A phenylalanine on a helix of the general stress protein CsbD, from Betaproteobacteria, sits at the center of the site studied here. The binder is a 126-residue nanobody. No experimental measurements are involved: the structures and binding effects are all computed predictions.

Target sequence: MTWDTIQGNWPHLTGQAKFRWDMLSGADLRSVAGDRGELSARIQERYGVSPEEAHAQVQNWEDSAHSSWLY

Starting nanobody: QVQLVESGGGLVQAGGSLRLSCAVSGRTSSVSAYGWFRQAPGKEREFVAGILVSNDFTYVADSAKGRFTISRDNAKNSVYLQMDSLKPEDTALYYCAARRPGALGDGDYASLFAYWGQGTQVTVSS

Computed backbone of the complex, before any changes:
Amino acid sequence: MTWDTIQGNWPHLTGQAKFRWDMLSGADLRSVAGDRGELSARIQERYGVSPEEAHAQVQNWEDSAHSSWLY
Amino acid sequence: QVQLVESGGGLVQAGGSLRLSCAVSGRTSSVSAYGWFRQAPGKEREFVAGILVSNDFTYVADSAKGRFTISRDNAKNSVYLQMDSLKPEDTALYYCAARRPGALGDGDYASLFAYWGQGTQVTVSS
Repeated sequence: MTWDTIQGNWPHLTGQAKFRWDMLSGADLRSVAGDRGELSARIQERYGVSPEEAHAQVQNWEDSAHSSWLY
Repeated sequence: QVQLVESGGGLVQAGGSLRLSCAVSGRTSSVSAYGWFRQAPGKEREFVAGILVSNDFTYVADSAKGRFTISRDNAKNSVYLQMDSLKPEDTALYYCAARRPGALGDGDYASLFAYWGQGTQVTVSS
């Protein structure tokens, strides 16, 4: 999936995001609202990691995201 | 510390069903998710299914979607994998795994999991 597709389907993907990053609360995931930059910022904040590590996390998740997650 | 012991593996014909069980003991309050993984000879270990403790969200890998169901019984401290419509390519050693809160992986779902059982063999004949 592309990030445009992830953002457009964000309410259906928060479970997958929570499965990857269990320190993100439901409120964190709602505030992200499918914004790639906000997701990276929340990961940095909750996990105490560098921007580079958070970006790698988000990129890997995007590369793993599949349309089957929506069904 | 968390200990995991799998059971329920065996030999089954294609199209058949098995239910794997994972008995969980130790500091189970420190577990945020459970997962099932499998490894066939000569292949890398692969994620099969996972369940979040906080809300029972389940995720099943594409190769098993529609055929396998992960569940848990908190009262029995057990995690289950119901496997239906089994195929010869499902033949593998199946591992139960548990994740601590705050685990940060490296892109492989296995890297999120700190505790592992020794596995139970599932063999599906054609």

Numbering is sequential along each chain, not by an antibody scheme. That phenylalanine, target F19, is surrounded by binder F47, L52, F57, Y59 and Y109. Nearby, binder S32, R99 and the backbone of G102 make polar contacts with target D22. Each candidate is built on the current lead and compared with it.

## Y59H

Binder Y59, in CDR2, packs against target Q16, F19 and W69 and hydrogen-bonds to W69. With histidine, predicted binding is essentially unchanged. The smaller ring keeps the packing and bonds to Q16 instead, apparently an even trade. Y59 stays.

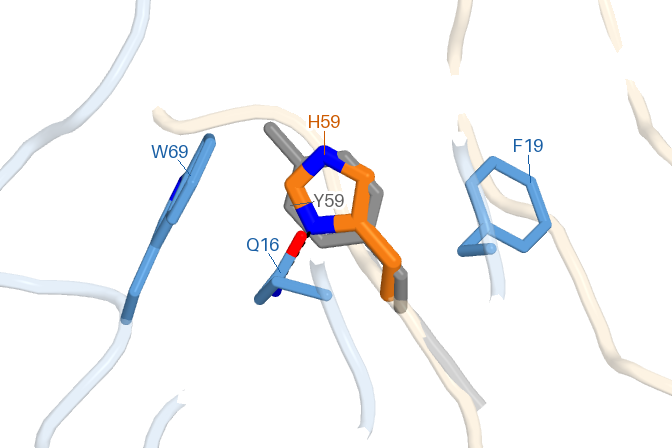
Y59H beside target Q16, F19 and W69, with the old side chain gray, the new one orange and target residues blue. These views use one predicted model apiece and draw its polar contacts as dashes; a bond that most other predictions lack is treated as absent in the text.

## R99Q

In CDR3, R99 forms a salt bridge with target D22 and a hydrogen bond to the F19 backbone. Glutamine brings a large predicted loss. No reliable bound structure emerges, probably because a shorter, neutral side chain cannot replace the charge pair.

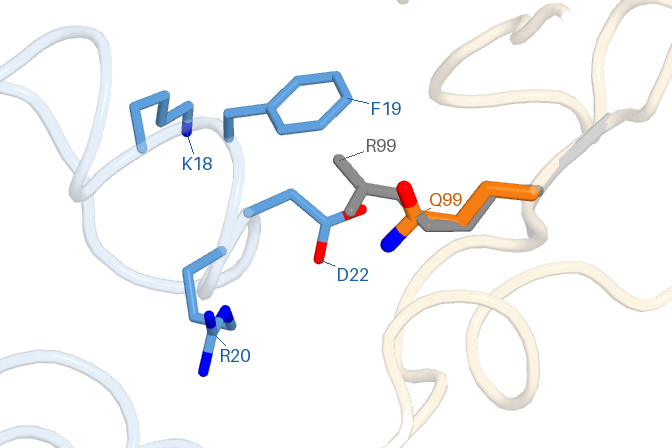
R99Q, overlaid on the earlier pose, with target K18, F19, R20 and D22.

## R100K

The neighboring R100 only grazes target D22. Lysine is predicted to be harmless but no improvement, and is not adopted. It keeps the charge and stays just as peripheral.

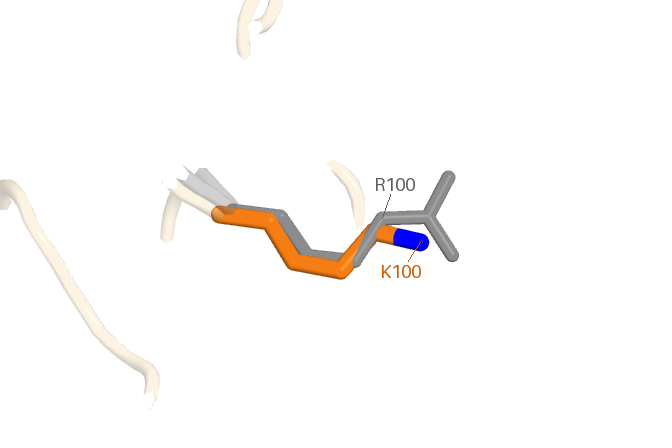
R100K, with no target residue near enough to draw.

## F57W

F57, in CDR2, lies against target G15, Q16 and F19. Tryptophan leaves predicted binding about the same. It covers the same residues, while binder Y109 gains a hydrogen bond to Q16 and Y59 loses its packing on F19. The larger ring seems to fit without adding much, and F57 stays.

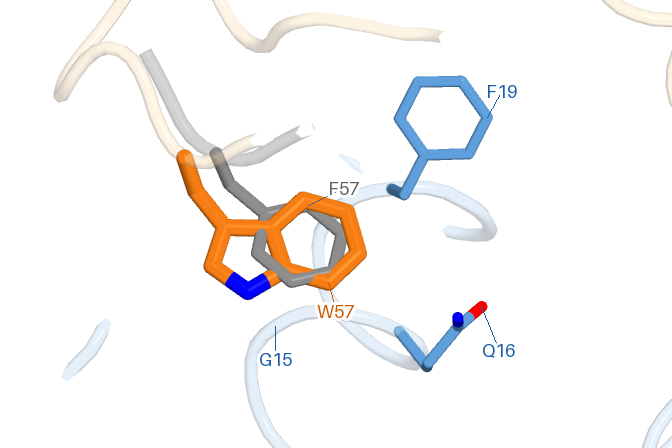
F57W against target G15, Q16 and F19.

## A33S, R100K and P101R

A33, in CDR1, brushes target F19, while R100 and P101 brush D22. Together the substitutions give a predicted gain, and all enter the current lead. R101 packs on target M23, binder S32 now packs on D22, and R99 adds a hydrogen bond to the R20 backbone. A closer fit around the D22 loop may explain this, though no single substitution can be credited.

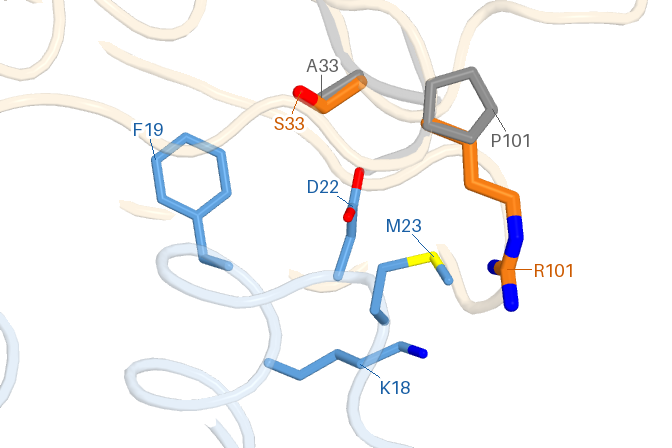
P101R and A33S near target K18, F19, D22 and M23.

## S54R, D106G and Y109T

Binder S54 and D106 make marginal contact with target K18 and Q57, respectively, and Y109 packs on F19. The combination is predicted to weaken binding greatly. R54 puts a positive charge near K18, G106 has no stable contact, T109 hardly reaches F19, and binder F57 slips off F19. Repulsion and lost aromatic cover could both contribute.

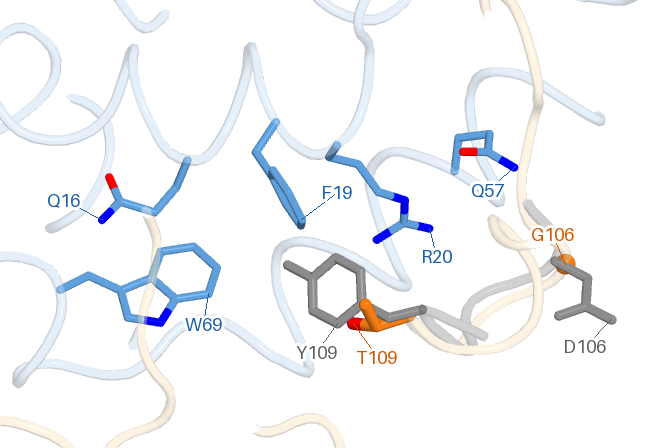
Y109T and D106G with target Q16, F19, R20, Q57 and W69.

## G105Y and G107K

In CDR3, the backbone of G105 hydrogen-bonds to target Q57, and G107 skims R20 and N60. Predicted binding is improved, and both substitutions are carried forward. Y105 keeps the backbone bond and packs on R20 and N60, while binder Y109 packs on and hydrogen-bonds to R20. Aromatic rings stack well on arginine and K107 has no lasting contact, so the tyrosine is the likelier, though not isolated, cause.

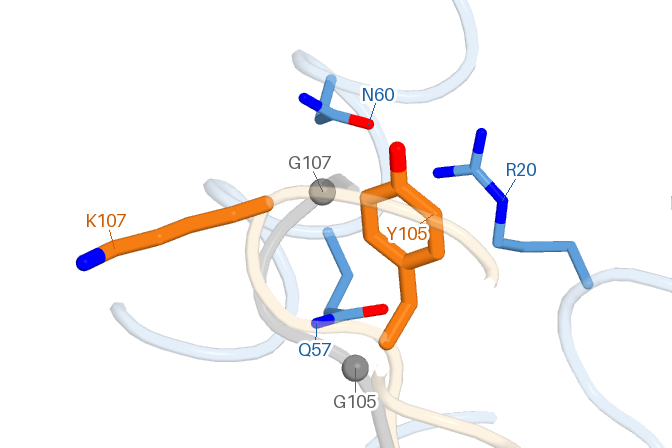
G105Y and G107K beside target R20, Q57 and N60.

## L52N and F113V

L52, in CDR2, packs on target K18 and F19, while F113, in CDR3, lies at the fringe of F19. This pair is predicted to be very harmful. The model finds no convincing complex. Both substitutions remove nonpolar surface around F19, and either could be responsible.

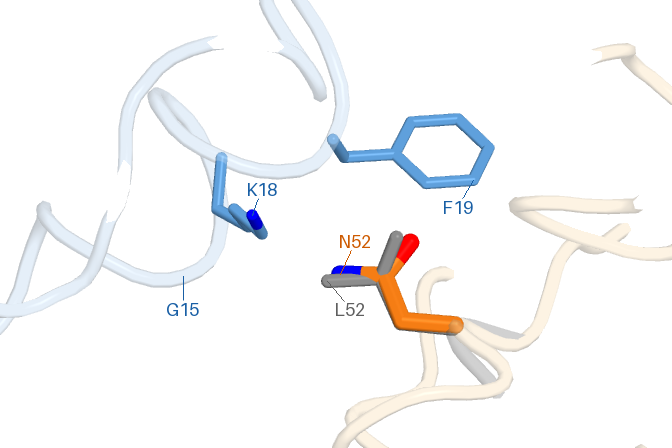
L52N, overlaid on the earlier pose, with target G15, K18 and F19.

## S33A, R101P and K107G

S33 brushes target F19, R101 packs on M23 close to the like-charged K18, and K107 has no consistent partner. Restoring their starting residues reduces predicted binding. P101 still packs on M23, but binder F57 loses F19 and Y59 loses W69. The effect may be indirect, since the local contacts do not explain it.

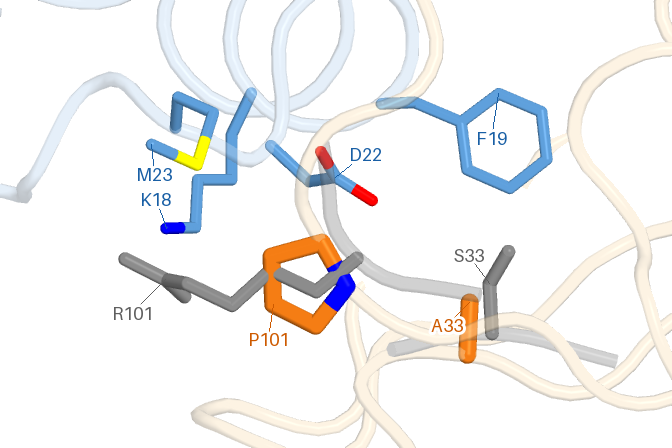
R101P and S33A near target K18, F19, D22 and M23.

## L52K, R99Y and Y109T

L52 packs on target K18 and F19, R99 pairs with D22, and Y109 contacts F19 and R20. Replacing them together causes a large predicted loss. No dependable pose remains, plausibly because the salt bridge and part of the F19 cover disappear at once.

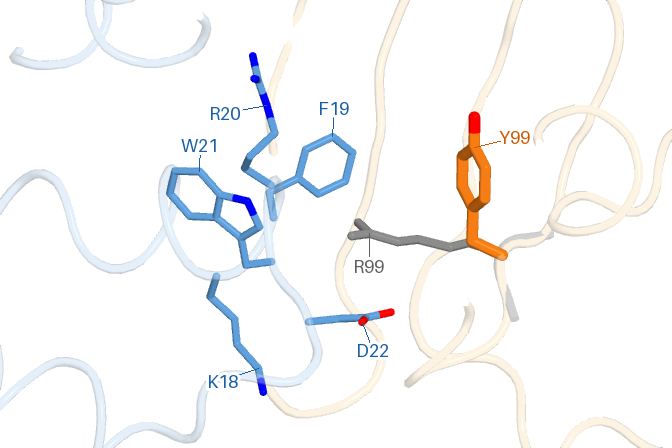
R99Y, overlaid on the earlier pose, with target K18, F19, R20, W21 and D22.

## R101T

R101 rests on target M23, near K18. Threonine makes little difference to predicted binding, so R101 stays. T101 only skims D22 and M23, while binder S33 now packs on F19. Arginine thus appears dispensable here, perhaps because repulsion from K18 offsets its packing.

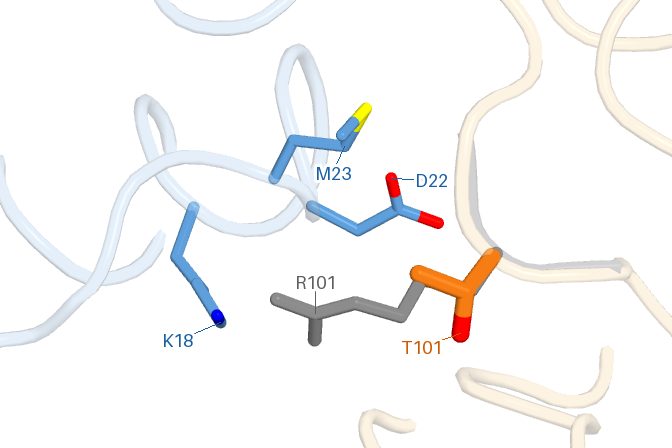
R101T with target K18, D22 and M23.

## L104Y, Y105F and F113W

L104 packs on target Y47 and Q57, Y105 on R20 and N60, and F113 borders F19. Predicted binding is sharply reduced. The complex cannot be modelled with confidence. Crowding by the larger residues at 104 and 113 is possible, but their effects cannot be separated from that of removing the Y105 hydroxyl.

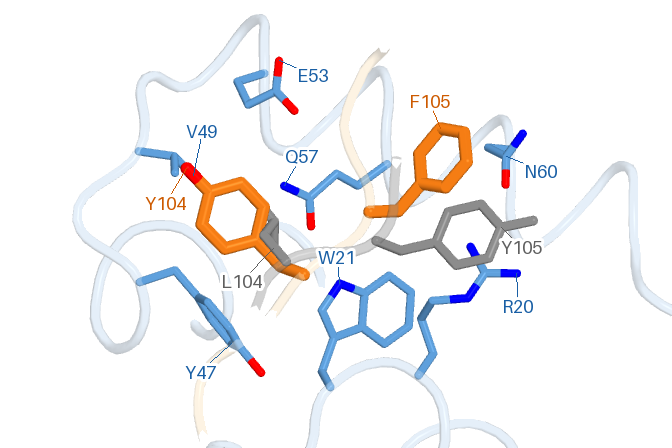
L104Y and Y105F among target R20, W21, Y47, V49, E53, Q57 and N60.

## Y105K

Y105 lies on target R20 and N60, with its backbone bonded to Q57. Lysine is predicted to weaken binding. It keeps that bond, packs on R20 and hydrogen-bonds to N60, but places a positive charge beside R20. Binder Y109 also loses its R20 contacts. Repulsion and the missing ring probably outweigh the new bond.

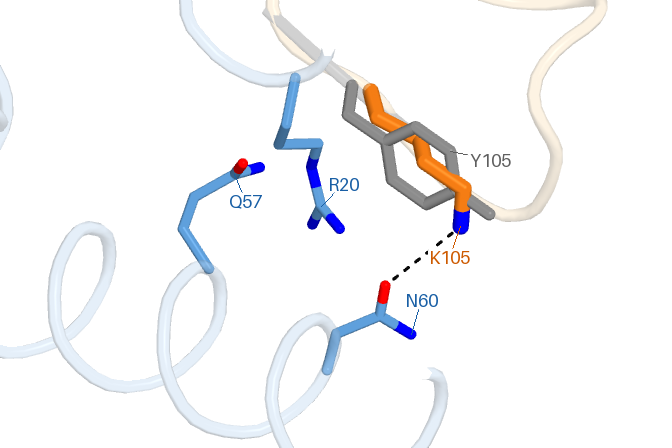
Y105K beside target R20, Q57 and N60.

## Y105H

The same tyrosine, packed on target R20 and N60, now becomes histidine. The predicted loss is large. Only the backbone bond to Q57 survives, and Y109 again leaves R20. Reach seems to matter more than simply having a ring: tyrosine and lysine both pack on R20, whereas histidine does not.

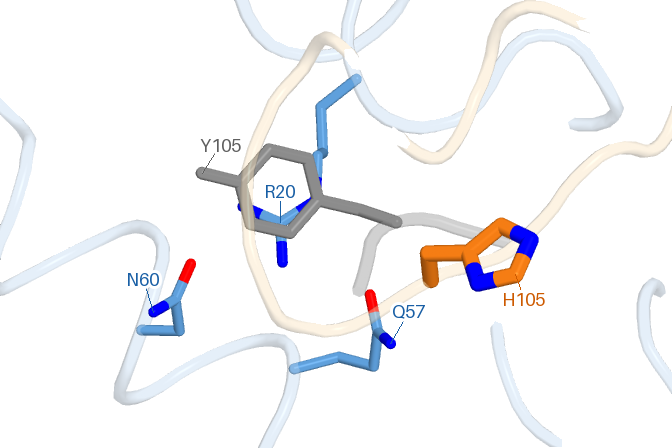
Y105H beside target R20, Q57 and N60.

## F57P and L104Y

F57 covers target G15, Q16 and F19, and L104 contacts Y47 and Q57. These substitutions are predicted to be severely harmful. No credible pose is found. Proline removes a ring and may distort CDR2, while tyrosine may be too bulky at 104, though it is never tested alone.

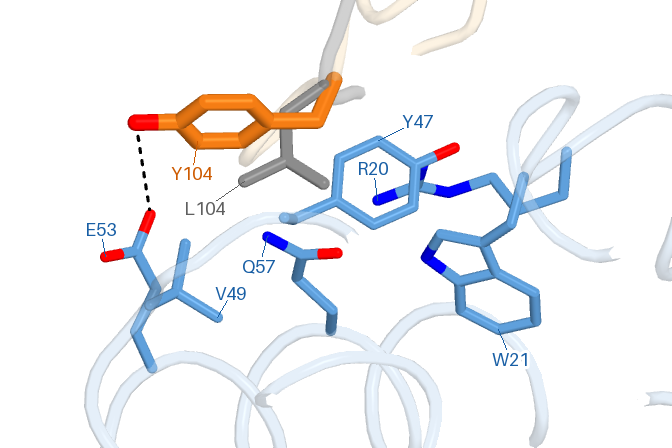
L104Y among target R20, W21, Y47, V49, E53 and Q57.

## G50V

G50, in CDR2, has no side chain and scarcely meets target F19. Valine is predicted to strengthen binding and joins the current lead. V50 packs on F19, as does binder L112, although F57 loses F19 and Y109 loses R20. Filling a gap beside the target's ring apparently outweighs those losses.

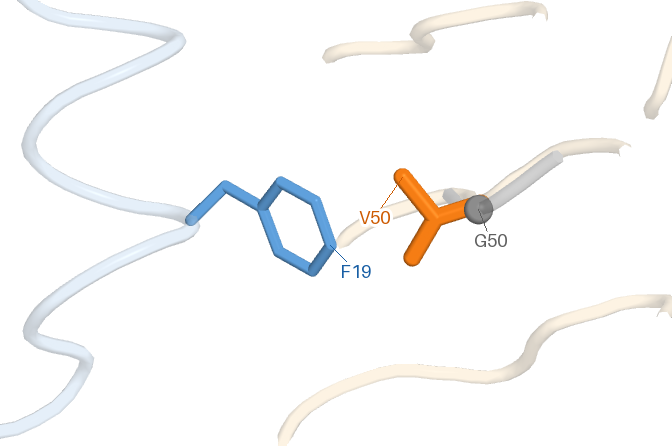
G50V next to target F19.

## L52K

L52 packs on target K18 and F19. Lysine alone produces a large predicted loss. K52 only grazes K18, F19 and D22, while binder F47 loses F19 and F57 loses Q16. A charged, flexible chain is probably a poor wall for this nonpolar pocket, consistent with the earlier combinations that replace L52.

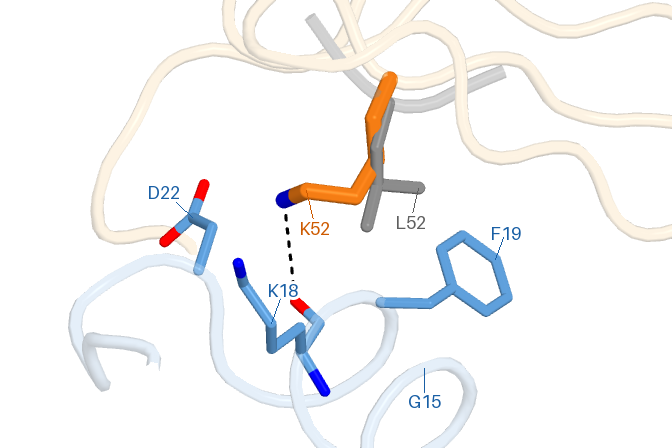
L52K with target G15, K18, F19 and D22.

## L104A

L104 sits against target Y47 and Q57. With alanine, predicted binding is reduced. A104 makes no sustained contact. Binder Y105 gains packing on W21 and Q57 and a hydrogen bond to R20, but loses its backbone bond to Q57. Leucine's bulk likely anchors this part of CDR3.

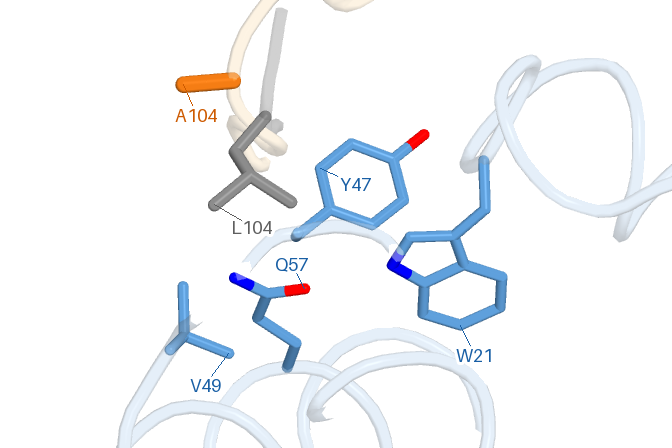
L104A with target W21, Y47, V49 and Q57.

## What the predictions favor

The best design is the G50V candidate, which also carries A33S, R100K, P101R, G105Y and G107K. Its modelled interface is confident, and its predicted binding is far better than the starting nanobody's.

Final sequence: QVQLVESGGGLVQAGGSLRLSCAVSGRTSSVSSYGWFRQAPGKEREFVAVILVSNDFTYVADSAKGRFTISRDNAKNSVYLQMDSLKPEDTALYYCAARKRGALYDKDYASLFAYWGQGTQVTVSS

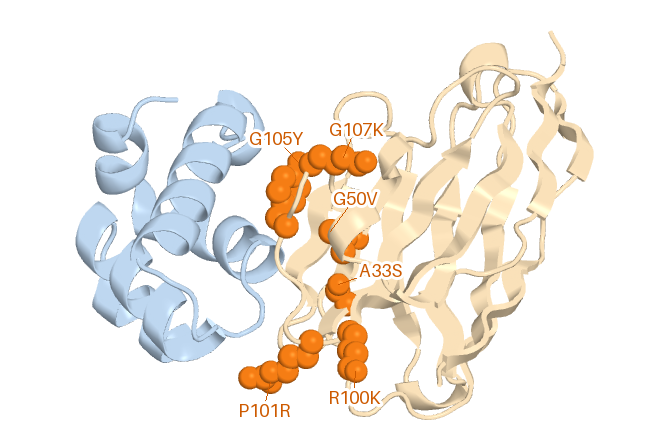
The final complex, with the target pale blue, the binder pale orange and side chains that differ from the start as orange spheres.

The predictions favor a snug nonpolar pocket around target F19, formed by binder F47, V50, L52, Y59, Y109, L112 and F113. Valine at 50 and leucine at 52 have the most direct support. At target D22 they favor R99, whose charge pairs with the aspartate and which also bonds to the neighboring backbone. Further along CDR3, they favor leucine at 104 against Y47 and Q57, and tyrosine at 105 across R20 and N60.

Positions 57 and 59 accept the alternative rings tried, and 100 and 101 tolerate some change. Binder D62 and K65 hydrogen-bond to target S68 but remain untested. The predictions argue against lysine at 52 or 105, neutralizing R99, shrinking 104 or 105, and, less certainly, enlarging 104 or removing the ring at 109.